# Side-chain swaps in an antibody Fv directed at a NIPSNAP family protein

The surface covered by this antibody Fv spans strands, helices and connecting loops of a NIPSNAP family containing protein from Micromonospora, and mixes nonpolar side chains with charged ones. All structures here are computed, and each swap's effect is inferred from a model's assessment of the interface, not measured.

Target: MRTVQIRTYSVRKGRLDEWVQAWRTLVVPLRREFGFEVHGSWVDRERDAHVWVISYDGDQSFEEANAAYWASPQRKQLGLDPGEFLVGEEVRTVEQVL

Starting Fv: VH: EVQLVQSGAEVKKPGASVKVSCKASGYTLTQQYIHWVRQAPGQGLEWIGYINLQLGSVTYRRKFQGRVTMTADTSTSTVYMELSSLRSEDTAVYYCAREPGSSFFRAAAYWGQGTLVTVSS VL: DVQVTQSPSSLSASVGDRVTITCRSSQSEIHLDYPNYISWYLHKPGKAPQLLIYENTKRASGVPDRFSGSGSGTDFTLTISSLQPEDFATYYCQQANFFGSTFGQGTKVEIK

Predicted starting complex, target first:
Amino acid sequence: MRTVQIRTYSVRKGRLDEWVQAWRTLVVPLRREFGFEVHGSWVDRERDAHVWVISYDGDQSFEEANAAYWASPQRKQLGLDPGEFLVGEEVRTVEQVL
Amino acid sequence: EVQLVQSGAEVKKPGASVKVSCKASGYTLTQQYIHWVRQAPGQGLEWIGYINLQLGSVTYRRKFQGRVTMTADTSTSTVYMELSSLRSEDTAVYYCAREPGSSFFRAAAYWGQGTLVTVSS
Amino acid sequence: DVQVTQSPSSLSASVGDRVTITCRSSQSEIHLDYPNYISWYLHKPGKAPQLLIYENTKRASGVPDRFSGSGSGTDFTLTISSLQPEDFATYYCQQANFFGSTFGQGTKVEIK
């Protein structure tokens, strides 16, 4: 069953471009390697927000697949600590209609 | 051996501020997070926030925003927590604590000895 | 805000008993990107808290193997397989992620 999430990150002031560059070059390829699809990504520069859409359609639940991603040696080896860039997140599970 | 040594007990009046220090002993802190946690008499543990020692970036629990300020002096490996507009319910033992090195789990492995702050009229 | 509830609030037990403490989080039904981890602490009056379990199930350095953590989703458990005299204390769970943390209200384990 496919699970689709809209994710909004609140980024520390002055760190948005650096965060997006790291996310694009490090996180996106690894998410795809773990079977996730990345559908799009946007920034709201006035609010220092980064929005993106991710899905998973495999035998595991999204939660199980996401936990495996975060537990992996590959994710830890990226050296990317979100706490250095982000101050919050909002995640919405949604149904795709188009 | 890693130790976190905190400043001594404080007695304050309502409306005052208190600044508690937390110094790493036996090593130089570089890229680490320091958490602050308090325990009021008869109450459980309450997380206040954390600071990144190298960058000075902070995250506070919403309840404390506007009253708490955390700062770091990397040259002395010392972190400070200042709480303003003190009330009697701010009477507590305040602990600093650090994470166990590189990790993503935000657990507090090493704790300071605690600092009693008493707010009384 | 994440809510974290421990059960029971207190219990009485004898040396040698198996003790189970549960920790329930309100946030597991929000599909967060970044991991939420449960840690368990032991706390005695006049002393700093002691980390027992981190990353849900991992025993901290120097912690006896009678302490184990388990669970997933919203429900997590600390088990003490055979209670020792030094284990009478208050236990806290902590749900944490990169953006902050919340402690449970505590479970006091008292001698019967």
């Amino acid at each position: 069953m496919r699970t689709v999430q809209i994710r909004t990150y609140s980024v520390r002031k002055g760190r948005l471009d650096e965060w997006v560059q790291a996310w694009r070059t490090l996180v996106v390829p690894l998410r795809r390697e773990f079977g996730f699809e990345v559908h799009g990504s946007w920034v709201d520069r006035e609010r220092d927000a980064h929005v993106w859409v991710i899905s998973y359609d495999g035998d595991q639940s999204f939660e199980e697949a996401n936990a495996a991603y975060w537990a992996s040696p590959q994710r830890k080896q990226l050296g990317l600590d979100p706490g250095e860039f982000l101050v919050g997140e909002e995640v919405r599970t949604v149904e795709q209609v188009l | 051996e890693v130790q976190l040594v905190q400043s001594g007990a404080e007695v304050k009046k309502p409306g005052a501020s208190v600044k508690v220090s937390c110094k790493a002993s036996g090593y130089t802190l570089t890229q680490q997070y320091i958490h602050w946690v308090r325990q009021a008499p008869g109450q459980g543990l309450e997380w206040i926030g954390y600071i990144n020692l190298q960058l000075g970036s902070v995250t506070y629990r919403r309840k404390f925003q506007g009253r708490v300020t955390m700062t770091a002096d990397t040259s002395t490996s010392t972190v400070y927590m200042e709480l303003s507009s003190l009330r009697s319910e701010d009477t507590a033992v305040y602990y600093c604590a650090r994470e166990p090195g590189s990790s993503f789990f935000r657990a507090a492995a090493y704790w300071g000895q605690g600092t009693l702050v008493t707010v009384s009229s | 805000d994440v809510q974290v509830t421990q059960s029971p609030s207190s219990l009485s037990a004898s040396v040698g008993d198996r003790v189970t403490i549960t920790c329930r989080s309100s946030q597991s039904e929000i599909h967060l990107d970044y991991p939420n981890y449960i840690s368990w602490y032991l706390h005695k009056p006049g002393k700093a808290p002691q980390l027992l379990i981190y990353e849900n199930t991992k025993r901290a350095s120097g912690v006896p193997d009678r302490f184990s953590g388990s669970g997933s989703g919203t429900d997590f458990t600390l088990t003490i397989s055979s209670l020792q005299p030094e284990d009478f204390a208050t236990y806290y769970c902590q749900q944490a992620n990169f953006f902050g943390s919340t402690f449970g209200q505590g479970t006091k384990v008292e001698i019967k």

Numbering is sequential along each chain and follows no antibody scheme. Binder residues carry VH or VL, and unprefixed residues belong to the target. Each mutant is made from and compared with the reference, the best design so far.

## 1. CDR-H2 and CDR-L1

VH Y50D + VL Y34W is predicted to be strongly deleterious. VH Y50 only grazes R12 and G83, whereas VL Y34 nestles among Y9, W70, P82, L86 and E89. Tryptophan may be too bulky there, but the mutant cannot be placed reliably and neither swap is isolated.

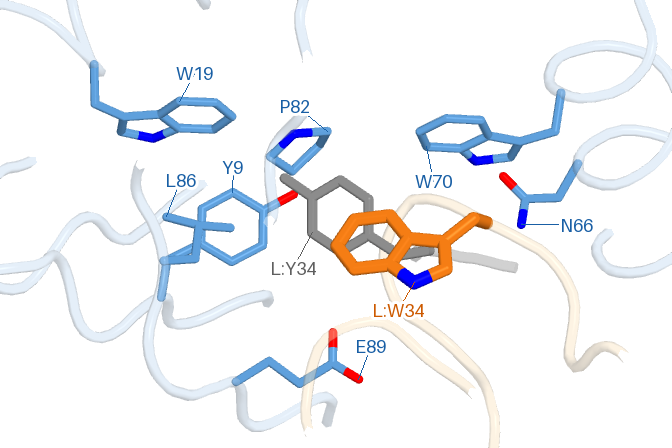
VL Y34W, with the old side chain gray, the new one orange, and target residues including Y9, W70 and P82 blue. In every panel, a dashed line is a polar contact in that particular model; the discussion ignores those that don't recur across predictions.

## 2. CDR-H1, CDR-L1 and CDR-L3

With VH Y33F + VL L32G + VL F99L, predicted binding is much weaker. In the reference, VH Y33 hydrogen-bonds to the E84 backbone, VL L32 rests on E89, and VL F99 lies along L86 to E89. Shrinking both VL side chains plausibly sacrifices packing, although no dependable complex emerges to show it.

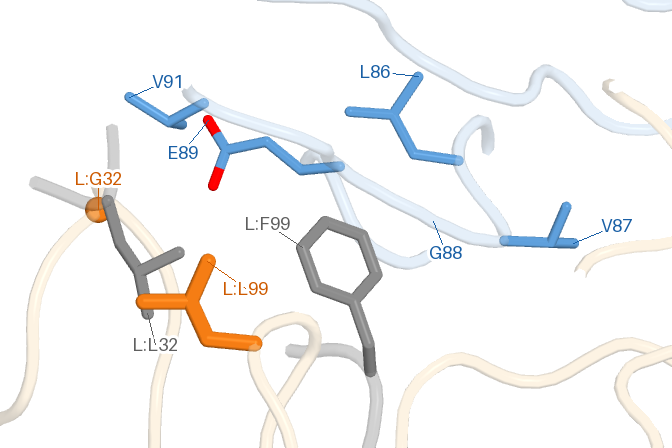
VL L32G and VL F99L beside L86, V87, G88 and E89.

## 3. CDR-H2 and CDR-L1

VH Y50D + VL D33Y is predicted to be deleterious, and its placement is uncertain. VL D33 forms salt bridges with R7 and R31 and a hydrogen bond to Y9. Tyrosine lacks the charge to pair with these arginines, though the VH swap may also contribute.

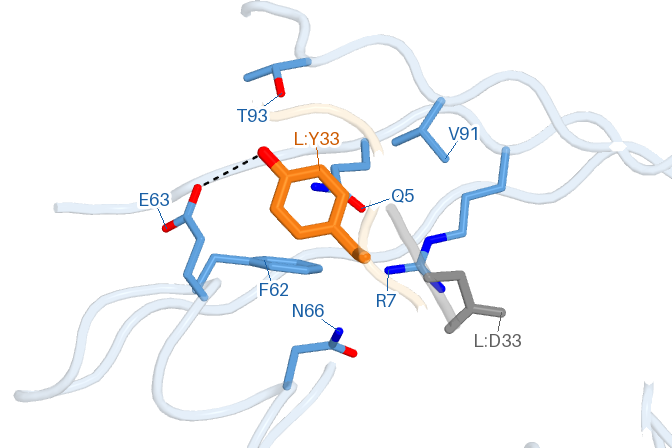
VL D33Y near Q5, R7 and N66.

## 4. CDR-H2 and CDR-L1

Predicted binding weakens sharply for VH V58Q + VL L32Y + VL Y34D, which has no credible docked structure. VH V58 only skims R12, while both VL residues pack against the target. Replacing the VL Y34 ring with a carboxylate, beside W70 and acidic E89, is a likely cost.

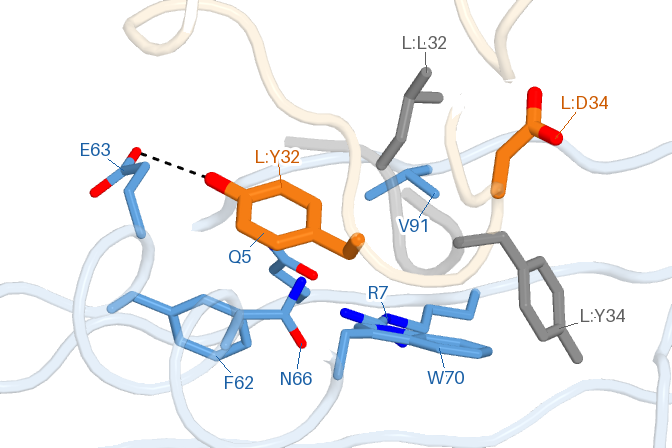
VL L32Y and VL Y34D with R7, N66 and W70.

## 5. CDR-H2, CDR-L1 and CDR-L3

VH L55D + VL Y34F + VL F98P is predicted to be beneficial and becomes the reference. VL F34 keeps W70, P82 and E89 but leaves Y9 and L86, and VL P98 keeps P82 but leaves W70. VH D55, like the leucine, only brushes R15, yet offers a complementary charge. Elsewhere, VH Y33 gains a hydrogen bond to D81, while VH F104 loses K76 and VL L32 loses E89. No single swap can take the credit.

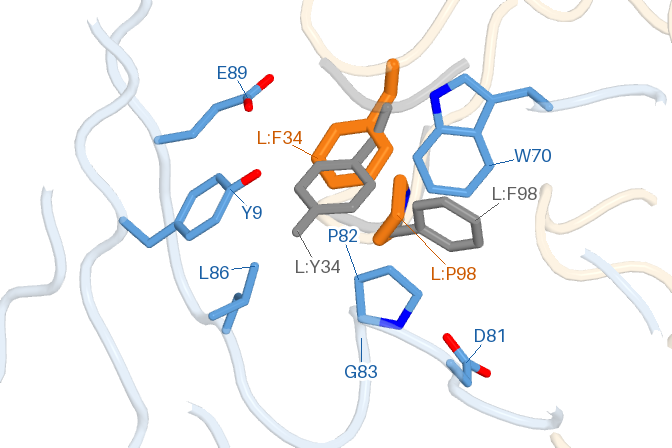
VL Y34F and VL F98P around W70, P82 and E89.

## 6. CDR-H2

VH V58T is predicted to be neutral and is not retained. Both residues hydrogen-bond to R12 through their backbone, which probably explains why a similarly sized side chain changes little.

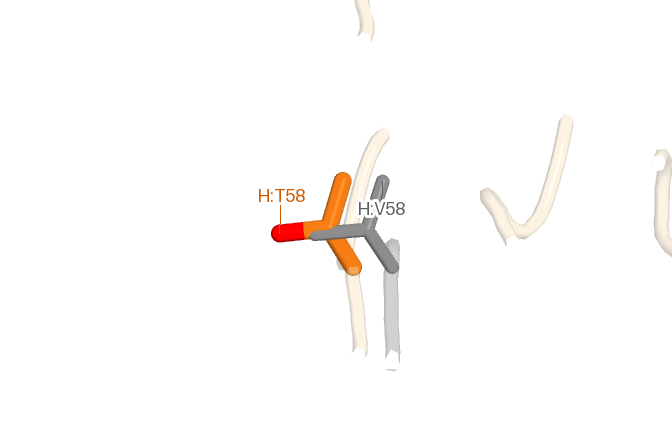
VH V58T, with no target residue close enough to be drawn.

## 7. CDR-H2 and CDR-H3

VH Q54Y + VH T59W + VH R106Y gives far weaker predicted binding and no trustworthy pose. VH Q54 scarcely reaches E84, but VH T59 hydrogen-bonds to R12 and VH R106 forms a salt bridge with D81. Bulky aromatics presumably disrupt these polar pairings.

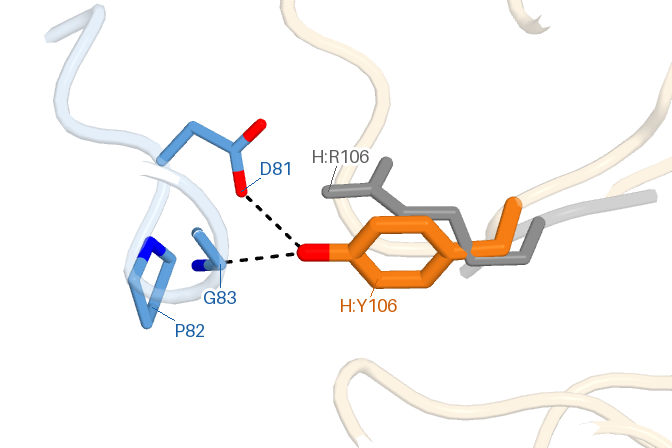
VH R106Y beside D81, P82 and G83.

## 8. CDR-H2, CDR-L1 and CDR-L3

VH N52Q + VL F34K + VL F99R is predicted to be highly deleterious. VH N52 lies at the margin, near E84, while the phenylalanines cover W70, P82 and L86 to E89. Flexible cations probably replace that ring packing poorly, though the mutant's own contacts are unresolved.

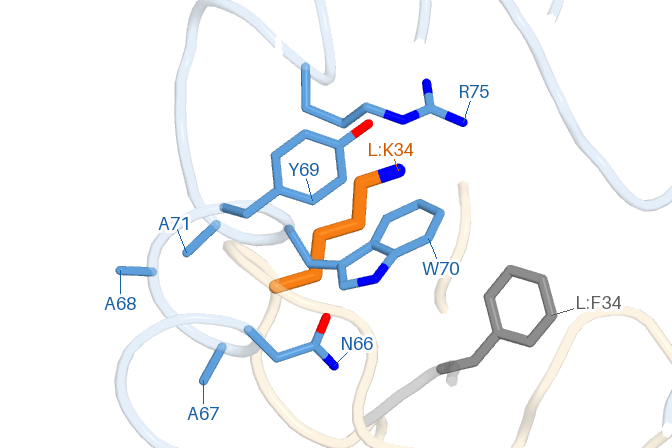
VL F34K, laid onto the reference pose, near N66, W70 and R75.

## 9. CDR-L1 and CDR-L3

For VL H31Y + VL P35Q + VL F99Q, predicted binding is much weaker and the pose indeterminate. The swaps endanger the VL H31 hydrogen bond to T93, VL P35 packing on W70, and VL F99 packing along L86 to E89. Leucine, arginine and glutamine at VL 99 all accompany large losses, although never as lone swaps.

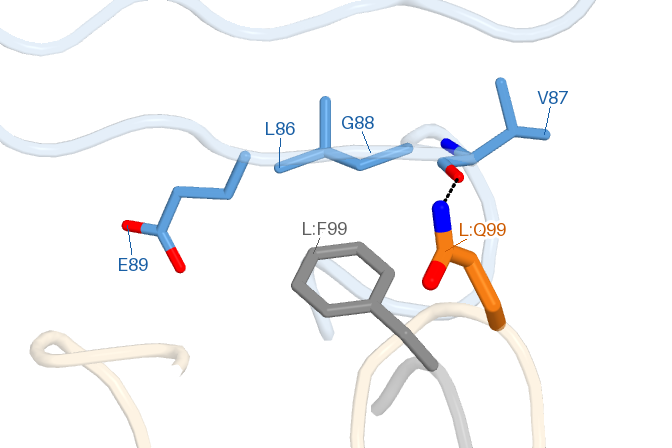
VL F99Q alongside L86, V87, G88 and E89.

## 10. CDR-H1

VH Y33F alone strengthens predicted binding and is carried forward. The hydrogen bond to D81 gives way to packing on D81 and G83, and VH F104 regains K76. Without its hydroxyl, the ring may settle more closely. The loss in mutant 2 therefore probably arises from its VL swaps, although the background differs.

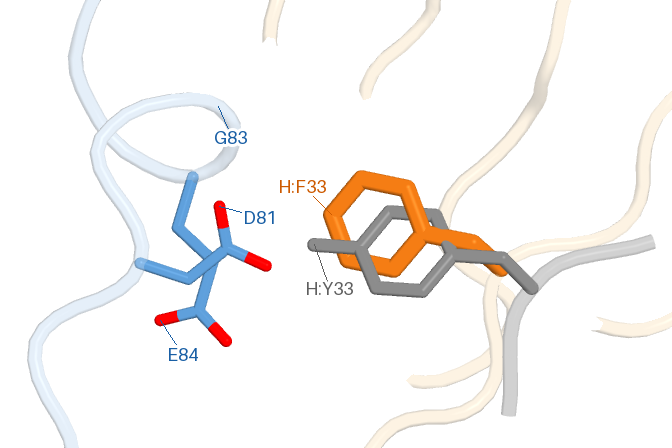
VH Y33F next to D81, G83 and E84.

## 11. The three VH loops

VH F33H + VH S57F + VH F104Y is predicted to be deleterious. VH H33 barely reaches D81 and E84, while VH F57 packs against R12 as serine does. VH Y104 abandons K76 and L80 to P82 for W70, whose backbone it hydrogen-bonds. The salt bridge that VH D55 makes with R15 in the reference also disappears. The more polar rings seem less suited to the surface around D81.

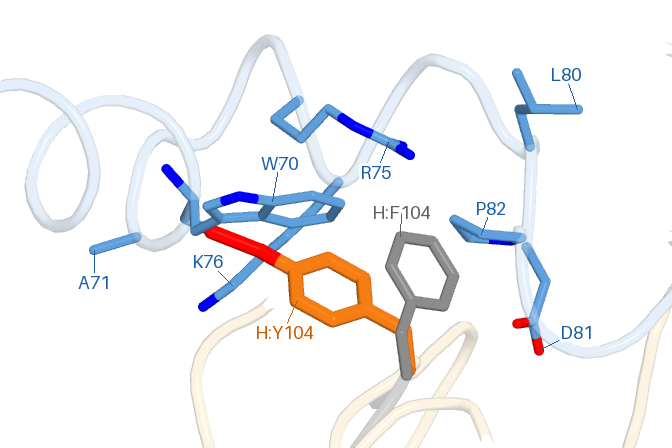
VH F104Y among W70, K76, L80, D81 and P82.

## 12. CDR-H3 and CDR-L1

Predicted binding is stronger with VH S102G + VL Y37V, the new reference. VH G102 grazes K76, where serine has no steady contact, and VL V37 gives up tyrosine's faint contacts with A67, W70 and A71. The gains lie elsewhere: VH Y50 hydrogen-bonds to the G83 backbone, VH F104 reaches R75, and VL P35 meets A67. The smaller residues may let their neighbours seat better.

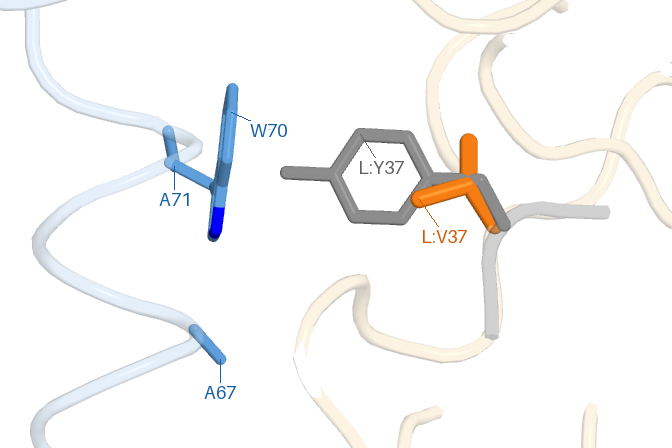
VL Y37V with A67, W70 and A71.

## 13. CDR-L1

VL L32P is predicted to be severely deleterious, leaving no reliable complex. The VL L32 backbone hydrogen-bonds to Q5. Proline lacks an amide hydrogen and restricts backbone geometry, so it may break this bond or distort the loop.

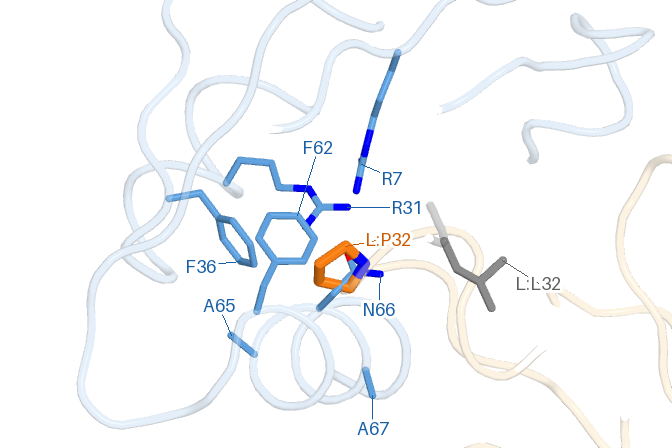
VL L32P, overlaid on the reference pose, near R7, R31 and N66.

## 14. CDR-H2

VH D55R weakens predicted binding. The salt bridge to R15 is replaced by packing between like charges, and a new salt bridge to E84 apparently fails to compensate. This single swap suggests that acid suits the position better than base.

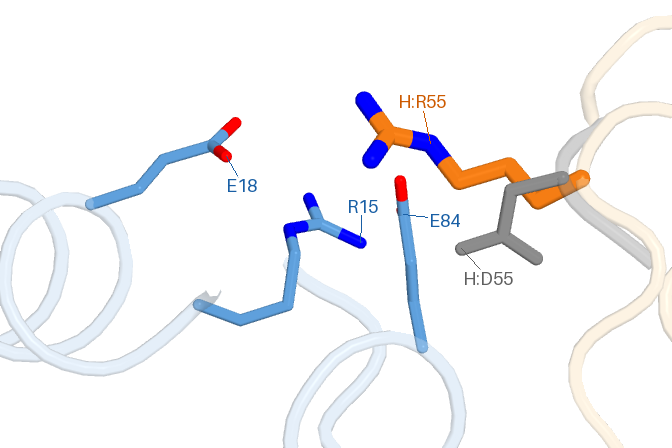
VH D55R with R15, E18 and E84.

## 15. CDR-H1, CDR-H2 and CDR-L1

VH Q32F + VH D55R + VL L32P is predicted to be deleterious. The Fv shifts: VH R55 lies on L80 instead of pairing with R15, VL P32 loses the Q5 bond and skims N66, and VH Y50 trades R12 and G83 for D81 and E84. VH 32 makes no steady contact before or after. The altered pose may explain why the loss is milder than with proline alone.

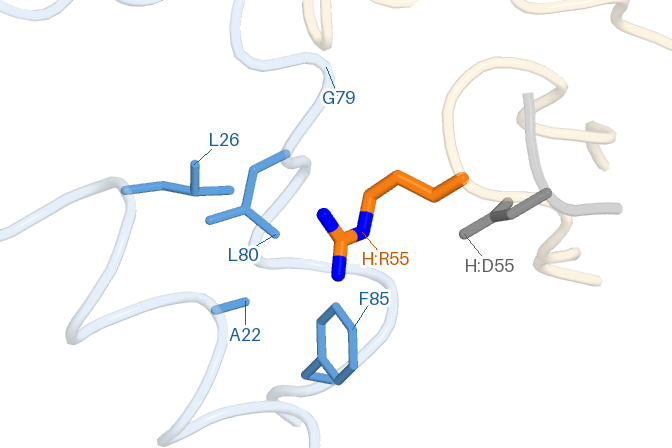
VH D55R near L26, L80 and F85, with the old binder laid onto the new pose.

## 16. CDR-H2 and CDR-L1

With VH V58T + VL L32P, predicted binding is far weaker and no pose is convincing. The original residues make backbone hydrogen bonds to R12 and Q5, respectively. Mutants 6 and 13 point to proline as the cause.

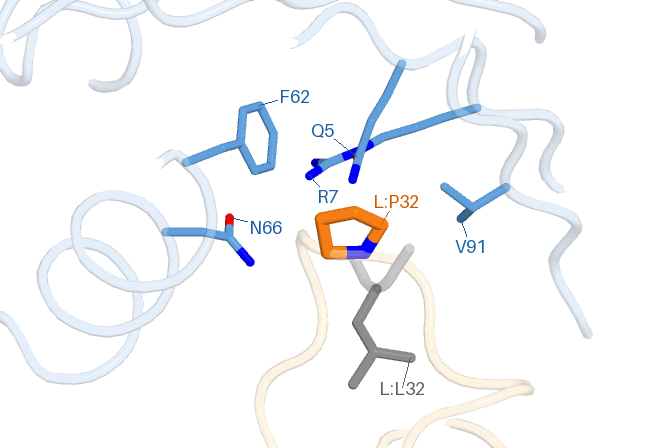
VL L32P, placed on the reference pose, near Q5, R7 and N66.

## 17. CDR-H2 and CDR-L1

VH N52I + VH V58I + VL F34V is predicted to be neutral, so the reference stands. VH I52 remains marginal and VH I58 preserves the backbone bond to R12. VL V34 keeps W70 but loses P82 and E89, and CDR-L1 loses its bonds to Q5 and T93. New contacts, VL D33 with W70 and VH Q31 with E84, may offset this.

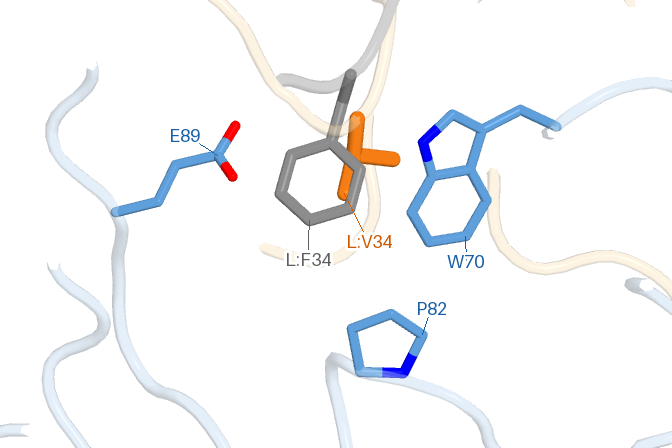
VL F34V facing W70, P82 and E89.

## The resulting design and the target's preferences

Mutant 12 is the best design overall, with much stronger predicted binding than the start. It carries VH Y33F + VH L55D + VH S102G and VL Y34F + VL Y37V + VL F98P.

Final Fv: VH: EVQLVQSGAEVKKPGASVKVSCKASGYTLTQQFIHWVRQAPGQGLEWIGYINLQDGSVTYRRKFQGRVTMTADTSTSTVYMELSSLRSEDTAVYYCAREPGGSFFRAAAYWGQGTLVTVSS VL: DVQVTQSPSSLSASVGDRVTITCRSSQSEIHLDFPNVISWYLHKPGKAPQLLIYENTKRASGVPDRFSGSGSGTDFTLTISSLQPEDFATYYCQQANPFGSTFGQGTKVEIK

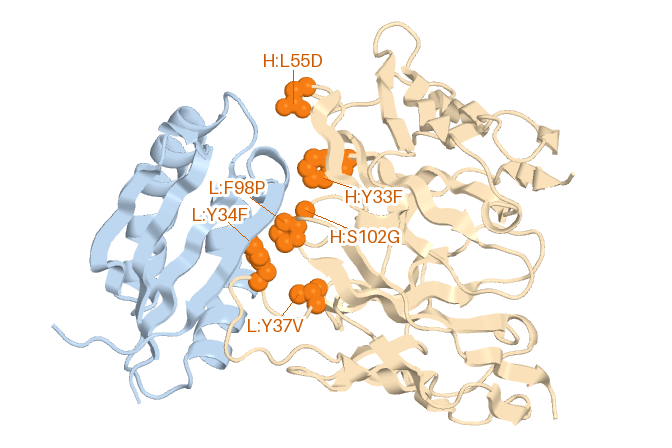
The whole final complex, target pale blue and binder pale orange, with side chains that differ from the start as orange spheres.

The predictions favor nonpolar packing across W70, P82 and their surroundings: phenylalanine at VH 33, VH 104 and VL 99, proline at VL 35, and phenylalanine or perhaps valine at VL 34. Around this patch they favor complementary charges, with VL D33 facing R7, VH D55 facing R15 and VH R106 facing D81, alongside hydrogen bonds from CDR-H2 to R12. Smaller residues at VH 102 and VL 37 are favored as a pair, and VH 58 tolerates conservative swaps.

The clearest predicted liabilities are proline at VL 32 and arginine at VH 55. Combined swaps argue, less directly, against charge or extra bulk at VL 34, removal of the VL F99 ring, and aromatics in place of the salt-bridging residues.